# Side-chain requirements for a nanobody against a WYL domain-containing protein

An arginine next to an aspartate, on an exposed strand of a WYL domain-containing protein, marked the centre of the site studied here. The starting binder was a 122-residue nanobody (VHH). All structures and binding outcomes below were computed, and none was measured.

Target sequence: MKILAEPIDAIVKFKGKEKPIPYKFRYSDAYGRLQEVRVDRILFCDEIKIAGIRALVYRCQSIVNGVEKLYELKYIVPECRWELYKM

Starting nanobody: QVQLQESGGGLVQAGGSLRLSCAVSGSIASDYNVGWYRQAPGKQREFVASIHSDGYLVYRDSVKGRFTISRDNAKNTVYLQMNSLKPEDTAVYYCNAWKIPDSVGEDLEDYWGQGTQVTVSS

Modelled complex:
């Protein structure tokens, strides 16, 4: 997978104090077109902490443009924001 | 426990049609995203088509216009209508049902059938 670290808009479920569940997101593809991706599978989620900044990294799988893709979403906890981290 | 049973595979000549069925038991099929994957000998399993719980449809480009996925809620069954079959469609076809779990760390709800053989002769 290639590192993108692209900020995204995401629809996410928060259930109490549990880790958030991303449902879908939008990103700009190589041609500048806005693509909407449904999260099909969350394979695992790891918590990382770098320089005191907590983040959750989700390894996901979806069908994107008819093809299975593995990717990672990152949730940066203190900033309450999501990135398409790797694809 | 959710169980999936495929049927409807067989031998057909190129240009012919088959209708695959995926009968779902142990849960309601419309609560899941349900799809079809296929695997030819010596090749990786590949996505074919899916119908999501909200009715959203996804097709692999190579089958668009030839294959149609549908769901019959009364029979708790998902169908793949395969028209204009080609020899390259020859594979074992697997039904797969999935949905995102309510919590991270729960077991994936990702169920597979045993597969049904589709063979398309020239």
């Amino acid at each position: 997978m290639k590192i993108l670290a692209e900020p995204i808009d995401a629809i996410v479920k928060f259930k109490g104090k549990e880790k958030p569940i991303p449902y879908k997101f939008r990103y700009s593809d190589a041609y500048g077109r806005l693509q909407e991706v449904r999260v099909d599978r969350i394979l695992f989620c790891d918590e990382i902490k770098i320089a005191g900044i907590r983040a959750l990294v989700y390894r996901c799988q979806s069908i994107v443009n008819g093809v299975e893709k593995l990717y990672e979403l990152k949730y940066i906890v203190p900033e309450c924001r999501w990135e398409l981290y790797k694809m | 426990q959710v169980q999936l049973q495929e049927s409807g595979g067989g031998l057909v000549q190129a240009g012919g049609s088959l209708r695959l069925s995926c009968a779902v038991s142990g849960s309601i099929a419309s609560d899941y995203n349900v799809g079809w994957y296929r695997q030819a000998p010596g090749k990786q399993r590949e996505f074919v088509a899916s119908i999501h719980s909200d009715g959203y449809l996804v097709y692999r480009d190579s089958v668009k216009g030839r294959f149609t996925i549908s769901r019959d809620n009364a029979k708790n069954t998902v169908y793949l209508q395969m028209n204009s079959l080609k020899p390259e469609d020859t594979a074992v076809y697997y039904c797969n049902a999935w949905k995102i779990p309510d919590s991270v760390g729960e077991d994936l709800e990702d169920y597979w059938g045993q597969g049904t053989q589709v063979t398309v002769s020239s």

Residues were numbered sequentially along each chain, without an antibody numbering scheme. The central arginine, target R41, was contacted by N96, W98 and D110 of the binder's CDR3, a loop that also reached target K13, Y23 and C45. CDR2 lay against target R38 and I63, and the framework against target I63 and E68. A script chose the substitutions, and each variant was built on and compared with the best design so far, termed the working design. All substitutions were in the binder.

## 1. D54E

D54, in CDR2, formed a salt bridge with target R38. Grafting D54E onto the starting design greatly loosened its predicted grip, and no reliable binding pose emerged. Glutamate keeps the charge but adds a methylene group, so the pairing probably depended on reach as well as charge.

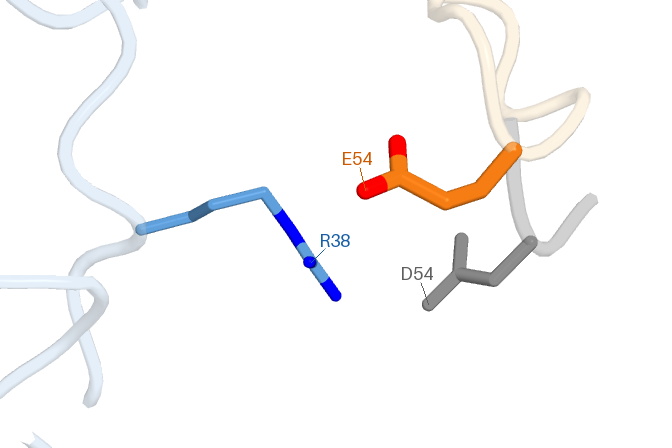
D54E near target R38, with the old side chain in gray, the new one in orange and target residues in blue. In every panel, a dashed line is a polar contact in that particular model; a bond that most other predictions lack is treated as absent in the text.

## 2. D102G

D102, in CDR3, made a salt bridge with target K13. The binder with D102G was expected to bind less avidly than the working design. Its placement was uncertain, leaving the cause open: glycine removes the charge pair, but may also make the loop harder to hold in shape.

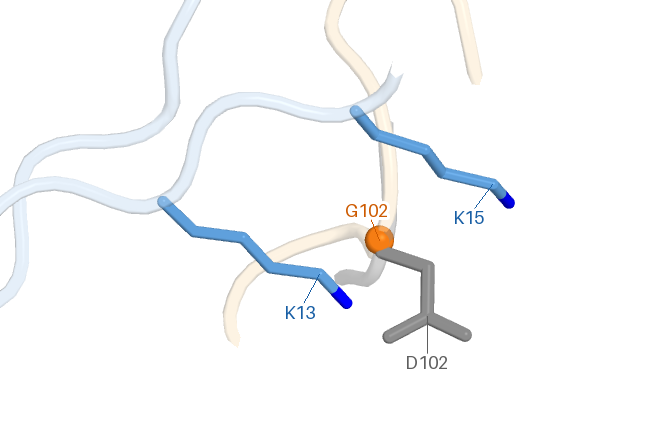
D102G with target K13 and K15.

## 3. H52Y

H52, in CDR2, only grazed target R38 and D40. Incorporating H52Y was predicted to boost affinity, and it entered the working design. Tyrosine packed against both residues and hydrogen-bonded to D40, although binder S103 lost its hydrogen bond to target E18. The longer side chain apparently bridged a gap, bringing a hydroxyl within reach of the aspartate.

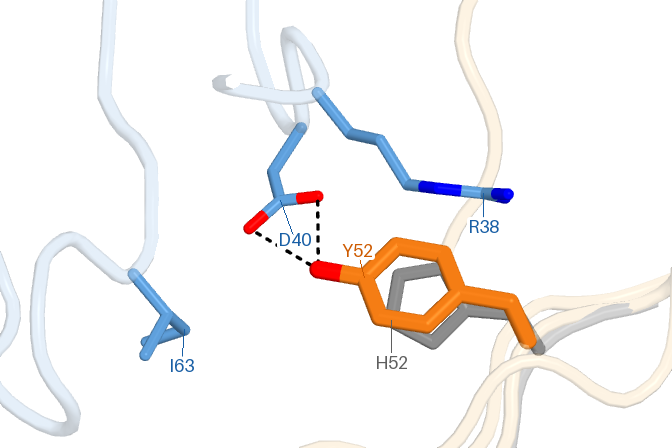
H52Y with target R38, D40 and I63.

## 4. D54Y+D102S+D110A

Binder D54, D102 and D110 formed salt bridges with target R38, K13 and R41, respectively. The D54Y+D102S+D110A variant was expected to bind far less tightly than the working design, and it had no dependable pose. Removing so much negative charge opposite basic residues was a plausible cause, though the individual effects could not be separated.

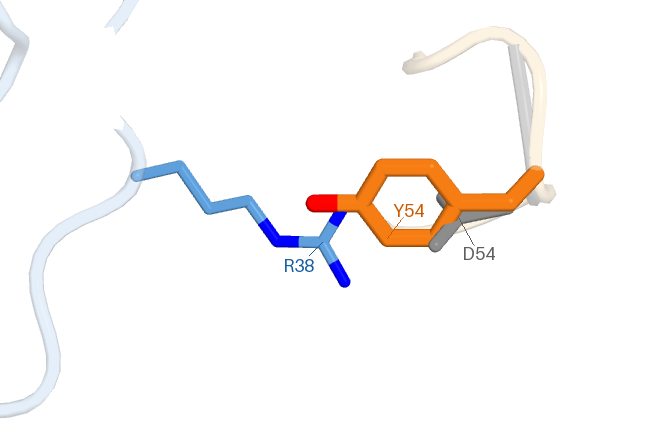
D54Y beside target R38, with the variant laid onto the earlier design's pose.

## 5. Y52W+N96E+S103V

Y52 packed against target R38 and D40 and hydrogen-bonded to the latter. In CDR3, N96 hydrogen-bonded to target R41, while S103 brushed target E18 and I21. The modelled interface after Y52W+N96E+S103V was plausibly much less stable, with no well-defined pose. Glutamate might have been expected to suit R41, but any such benefit was invisible in this combination.

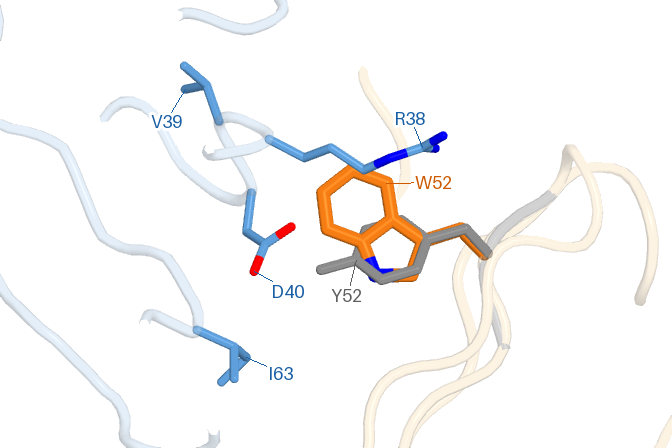
Y52W among target R38, V39, D40 and I63, with the variant laid onto the earlier design's pose.

## 6. Y52W+V104W+L108E

This variant changed Y52, the partner of target R38 and D40, and two CDR3 residues: V104, which rested on target K19 and I21, and L108, which had no persistent contact. When the binder took on Y52W+V104W+L108E, its predicted engagement was impaired.

W52 kept the packing but lost the hydrogen bond, and E108 found no steady partner. W104 spread across target K19, I21, I42, C45 and Y58, with backbone-mediated hydrogen bonds to E18 and K19. The framework also shifted: Y37 exchanged packing on target E68 for a hydrogen bond to R41, while binder F47 and D61 hydrogen-bonded through their backbones to target E68 and G66. The added contacts may have reflected a displaced binder more than a better fit.

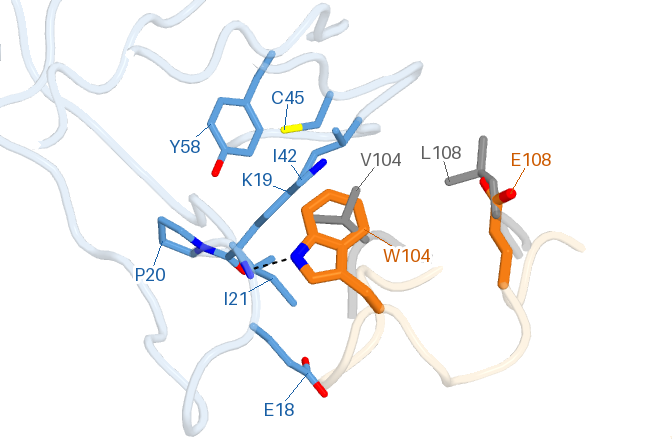
V104W and L108E with target E18, K19, I21, I42, C45 and Y58.

## 7. W98N

W98, in CDR3, lay against target D40 and R41 and hydrogen-bonded to the D40 backbone. Grafting on W98N loosened the predicted grip. Asparagine retained only the packing on R41, and new contacts from binder I100 to target I42 and binder S103 to target E18 did not compensate. The broad indole ring probably covered this stretch of strand better than a small amide could.

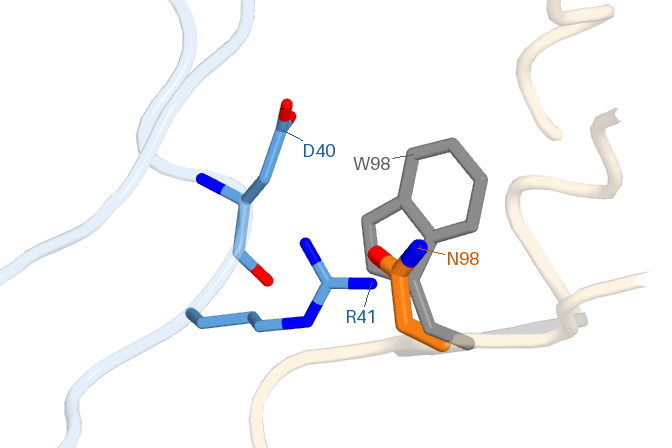
W98N with target D40 and R41.

## 8. Y52N

Y52 leaned on target R38 and hydrogen-bonded to D40. The binder with Y52N was expected to bind much less avidly, and it could not be placed with confidence. Asparagine can donate a hydrogen bond, but was probably too short to do so here, and it offered no ring for packing.

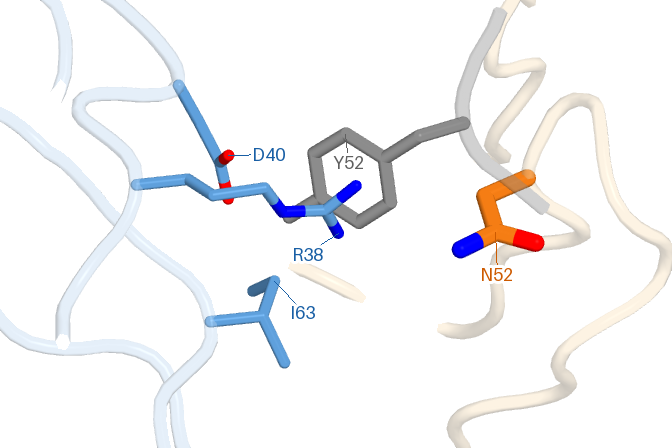
Y52N with target R38, D40 and I63.

## 9. Y52F

Y52F removed only the hydroxyl from the tyrosine that contacted target R38 and D40. Incorporating it was predicted to reduce affinity sharply, and no trustworthy pose resulted. Since the ring remained, this pointed to the hydrogen bond with D40 as an important part of tyrosine's contribution.

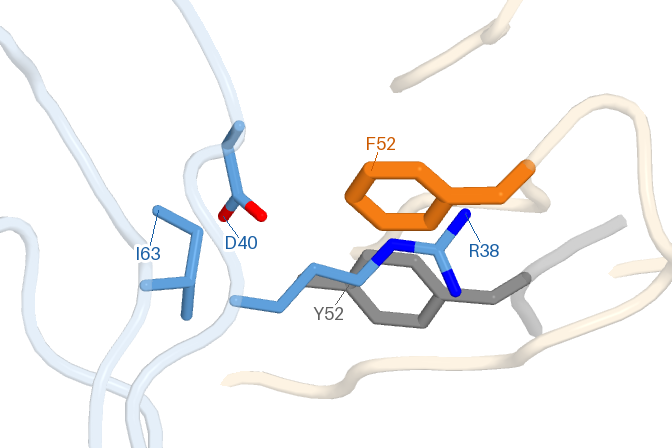
Y52F with target R38, D40 and I63.

## 10. Y52Q+W98L+V104L

Binder Y52 contacted target R38 and D40, W98 covered D40 and R41, and V104 touched K19 and I21. The Y52Q+W98L+V104L variant was expected to bind far less tightly, and its pose was unresolved. Losing both aromatic rings around D40 was a likely cause, although no substitution could be blamed individually.

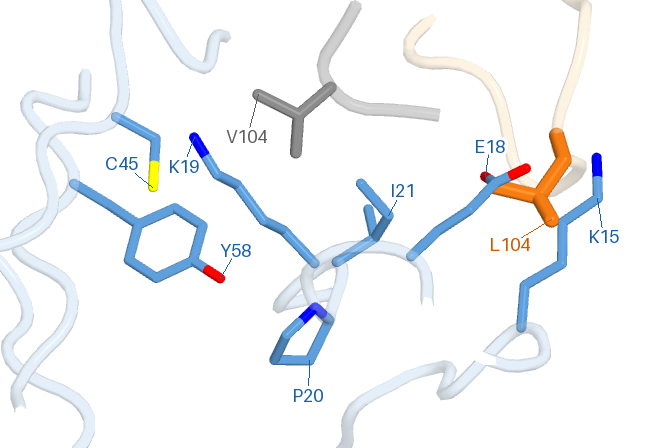
V104L near target K19, I21, C45 and Y58, with the variant laid onto the earlier design's pose.

## 11. Y56R

Y56, in CDR2, packed against target R38. After Y56R, the computed interface was plausibly far less stable, and no credible pose was found. An aromatic ring is a good neighbour for a guanidinium group, whereas a second arginine may have repelled R38 and competed for binder D54.

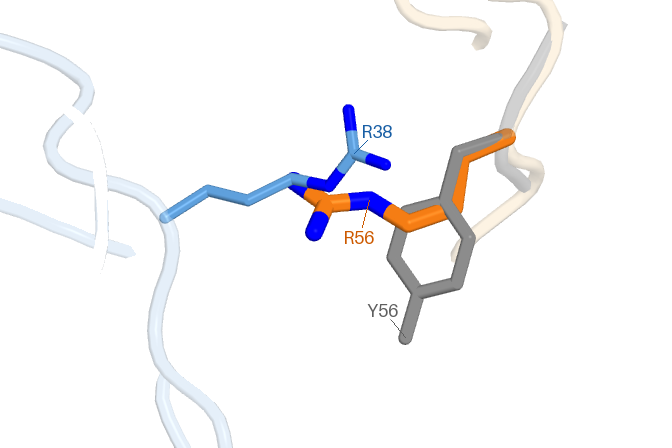
Y56R beside target R38, with the variant laid onto the earlier design's pose.

## 12. D54A

D54A trimmed the aspartate paired with target R38 to a methyl group. With this substitution, predicted engagement was severely impaired and the binder's position became uncertain. Alanine adds no bulk, so loss of the carboxylate was a more likely explanation than a clash.

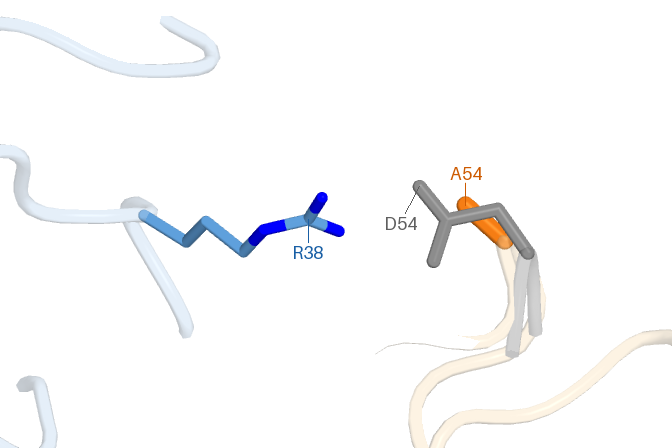
D54A beside target R38, with the variant laid onto the earlier design's pose.

## 13. I100H

I100, in CDR3, packed against target Y23, V39 and D40. Grafting on I100H improved the predicted grip, and the substitution was carried forward alongside H52Y.

Histidine stayed against Y23 and V39 and hydrogen-bonded to the backbone of target P22 and V39. Binder P101 gained packing on target I42, while W98 lost its hydrogen bond to the D40 backbone and V104 left I21. The imidazole probably satisfied exposed backbone groups that isoleucine could only cover.

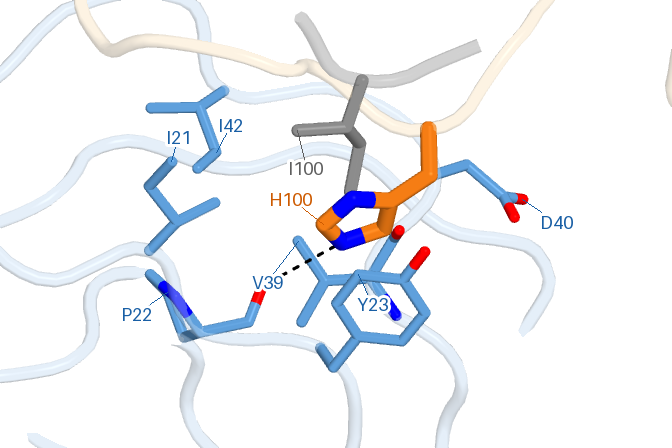
I100H with target P22, Y23, V39, D40 and I42.

## 14. K99L+D102Q+E106D

Within CDR3, K99 skimmed target D40 and E106 had no lasting contact. D102 now formed salt bridges with target K13 and K15, and its backbone hydrogen-bonded to K15. The binder with K99L+D102Q+E106D was expected to bind far less avidly.

Q102 kept only the backbone hydrogen bond, L99 still skimmed D40, and D106 gained nothing. Binder N96 and W98 also lost contact with target R41, suggesting a disturbed loop, though this variant alone could not identify the source.

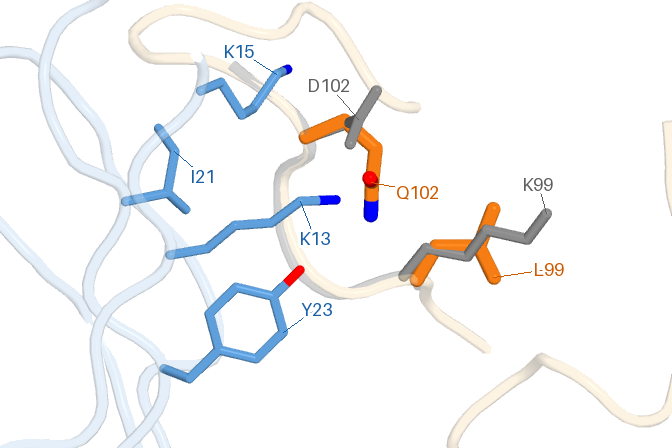
D102Q and K99L with target K13, K15, I21 and Y23.

## 15. K99L

Here K99, with its marginal contact to target D40, was changed alone. Incorporating K99L was predicted to reduce affinity greatly. Leucine made the same faint contact, but N96 and W98 again disengaged from target R41, and H100 lost its packing on target V39. Lysine may therefore have supported the shape of CDR3, and its replacement could have accounted for the preceding result.

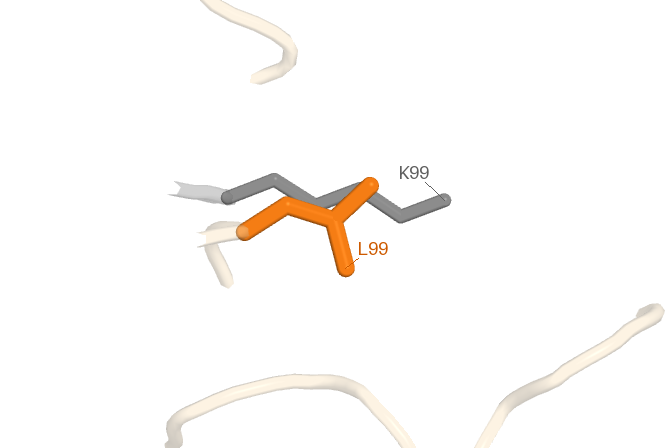
K99L, with no target residue close enough to be drawn.

## 16. Y52F

Y52F was tried again with H100 in place, where tyrosine still packed on target R38 and D40 and hydrogen-bonded to D40. The variant was expected to bind far less tightly than the working design.

This time a pose emerged, with F52 only packing on D40. Binder W98 regained its hydrogen bond to the D40 backbone and V104 returned to target I21, but framework R45 lost a salt bridge with target E68 and H100 lost packing on V39. The hydroxyl appeared to help position the whole binder.

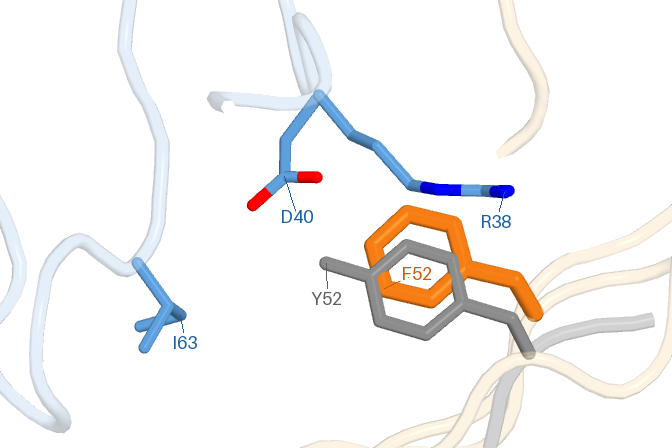
Y52F with target R38, D40 and I63.

## 17. D54P

D54 still formed its salt bridge with target R38. The predicted interface after D54P was plausibly much less stable, and the binder had no settled pose. Proline removed the carboxylate and may also have distorted the CDR2 turn.

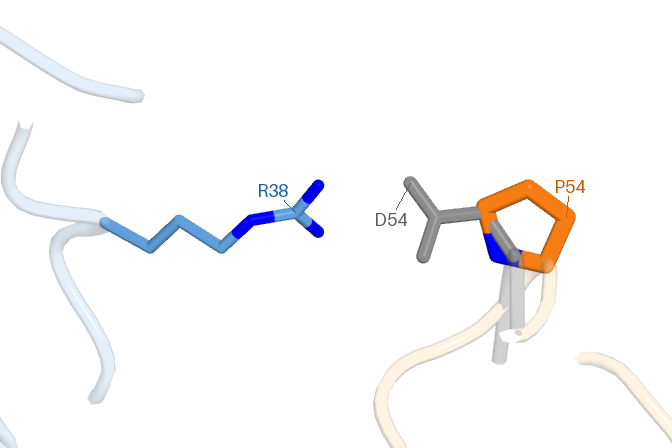
D54P beside target R38, with the variant laid onto the earlier design's pose.

## 18. A29V+V58I+D102Q

A29, in CDR1, had no regular target contact, and V58, in CDR2, packed on target I63. D102 paired with target K13 and K15. When the binder took on A29V+V58I+D102Q, its predicted engagement was enhanced, and all three joined the working design.

V29 remained without a steady contact, I58 still packed on I63, and Q102 kept the backbone hydrogen bond to K15 without the salt bridges. Isoleucine may have fitted I63 more closely, but the contacts did not explain the gain or single out a substitution. The charge at position 102 was dispensable, at least in this combination.

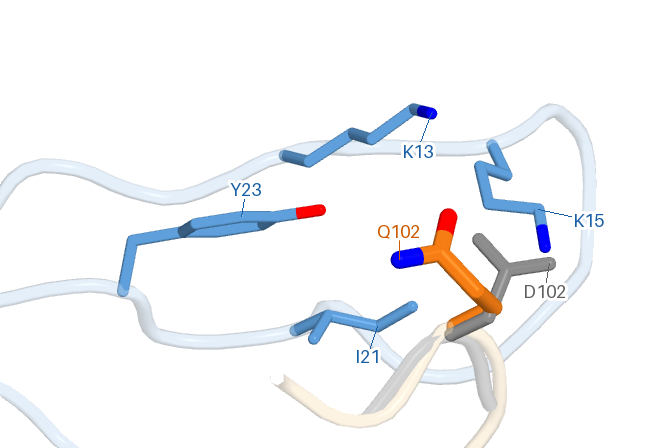
D102Q with target K13, K15, I21 and Y23.

## 19. P101S

P101, in CDR3, packed against target R41 and I42. Grafting on P101S greatly loosened the predicted grip. Serine nevertheless kept that packing and added hydrogen bonds to the backbone of target D40 and I42. The contacts thus did not account for the loss; proline may have mattered because it held the loop rigid.

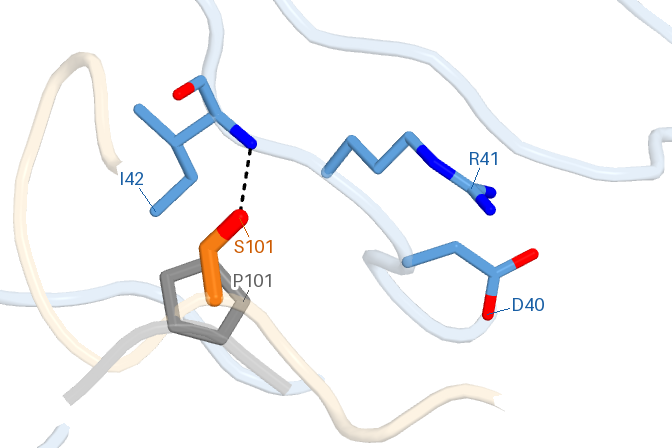
P101S with target D40, R41 and I42.

## What the predictions favored

The best design overall was variant 18, which differed from the start by A29V+H52Y+V58I+I100H+D102Q. It was predicted to bind far better than the starting nanobody, and its interface was modelled with confidence.

Final nanobody: QVQLQESGGGLVQAGGSLRLSCAVSGSIVSDYNVGWYRQAPGKQREFVASIYSDGYLIYRDSVKGRFTISRDNAKNTVYLQMNSLKPEDTAVYYCNAWKHPQSVGEDLEDYWGQGTQVTVSS

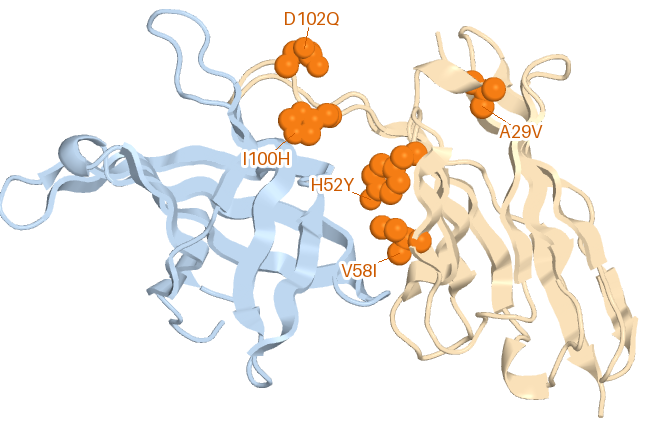
The final complex, with the target in pale blue, the binder in pale orange and side chains that differ from the start as orange spheres.

The target strand from R38 to I42 carried the interface. Around R38 and D40, the predictions favored a short carboxylate at binder position 54, an aromatic ring at 56 and tyrosine, with its hydroxyl, at 52. Across D40 and R41 they favored tryptophan at 98. N96 and D110 supplied polar partners for R41, although neither was tested alone. At 100, a ring able to hydrogen-bond to the backbone of target P22 and V39 was preferred to isoleucine.

At the edges, binder I58 and F47 gave target I63 hydrophobic partners, binder R45 paired with target E68, and V104 rested on target K19, C45 and Y58. Position 102 could be neutral glutamine in the final combination, whereas glycine had been unfavorable in the starting design.

The predictions argued against lengthening or neutralizing D54, placing arginine opposite target R38, and giving up the hydroxyl of Y52. They also favored keeping K99 and P101, which probably shaped CDR3. Additional contacts were not enough where they came at the apparent expense of loop rigidity or the fit along the central strand.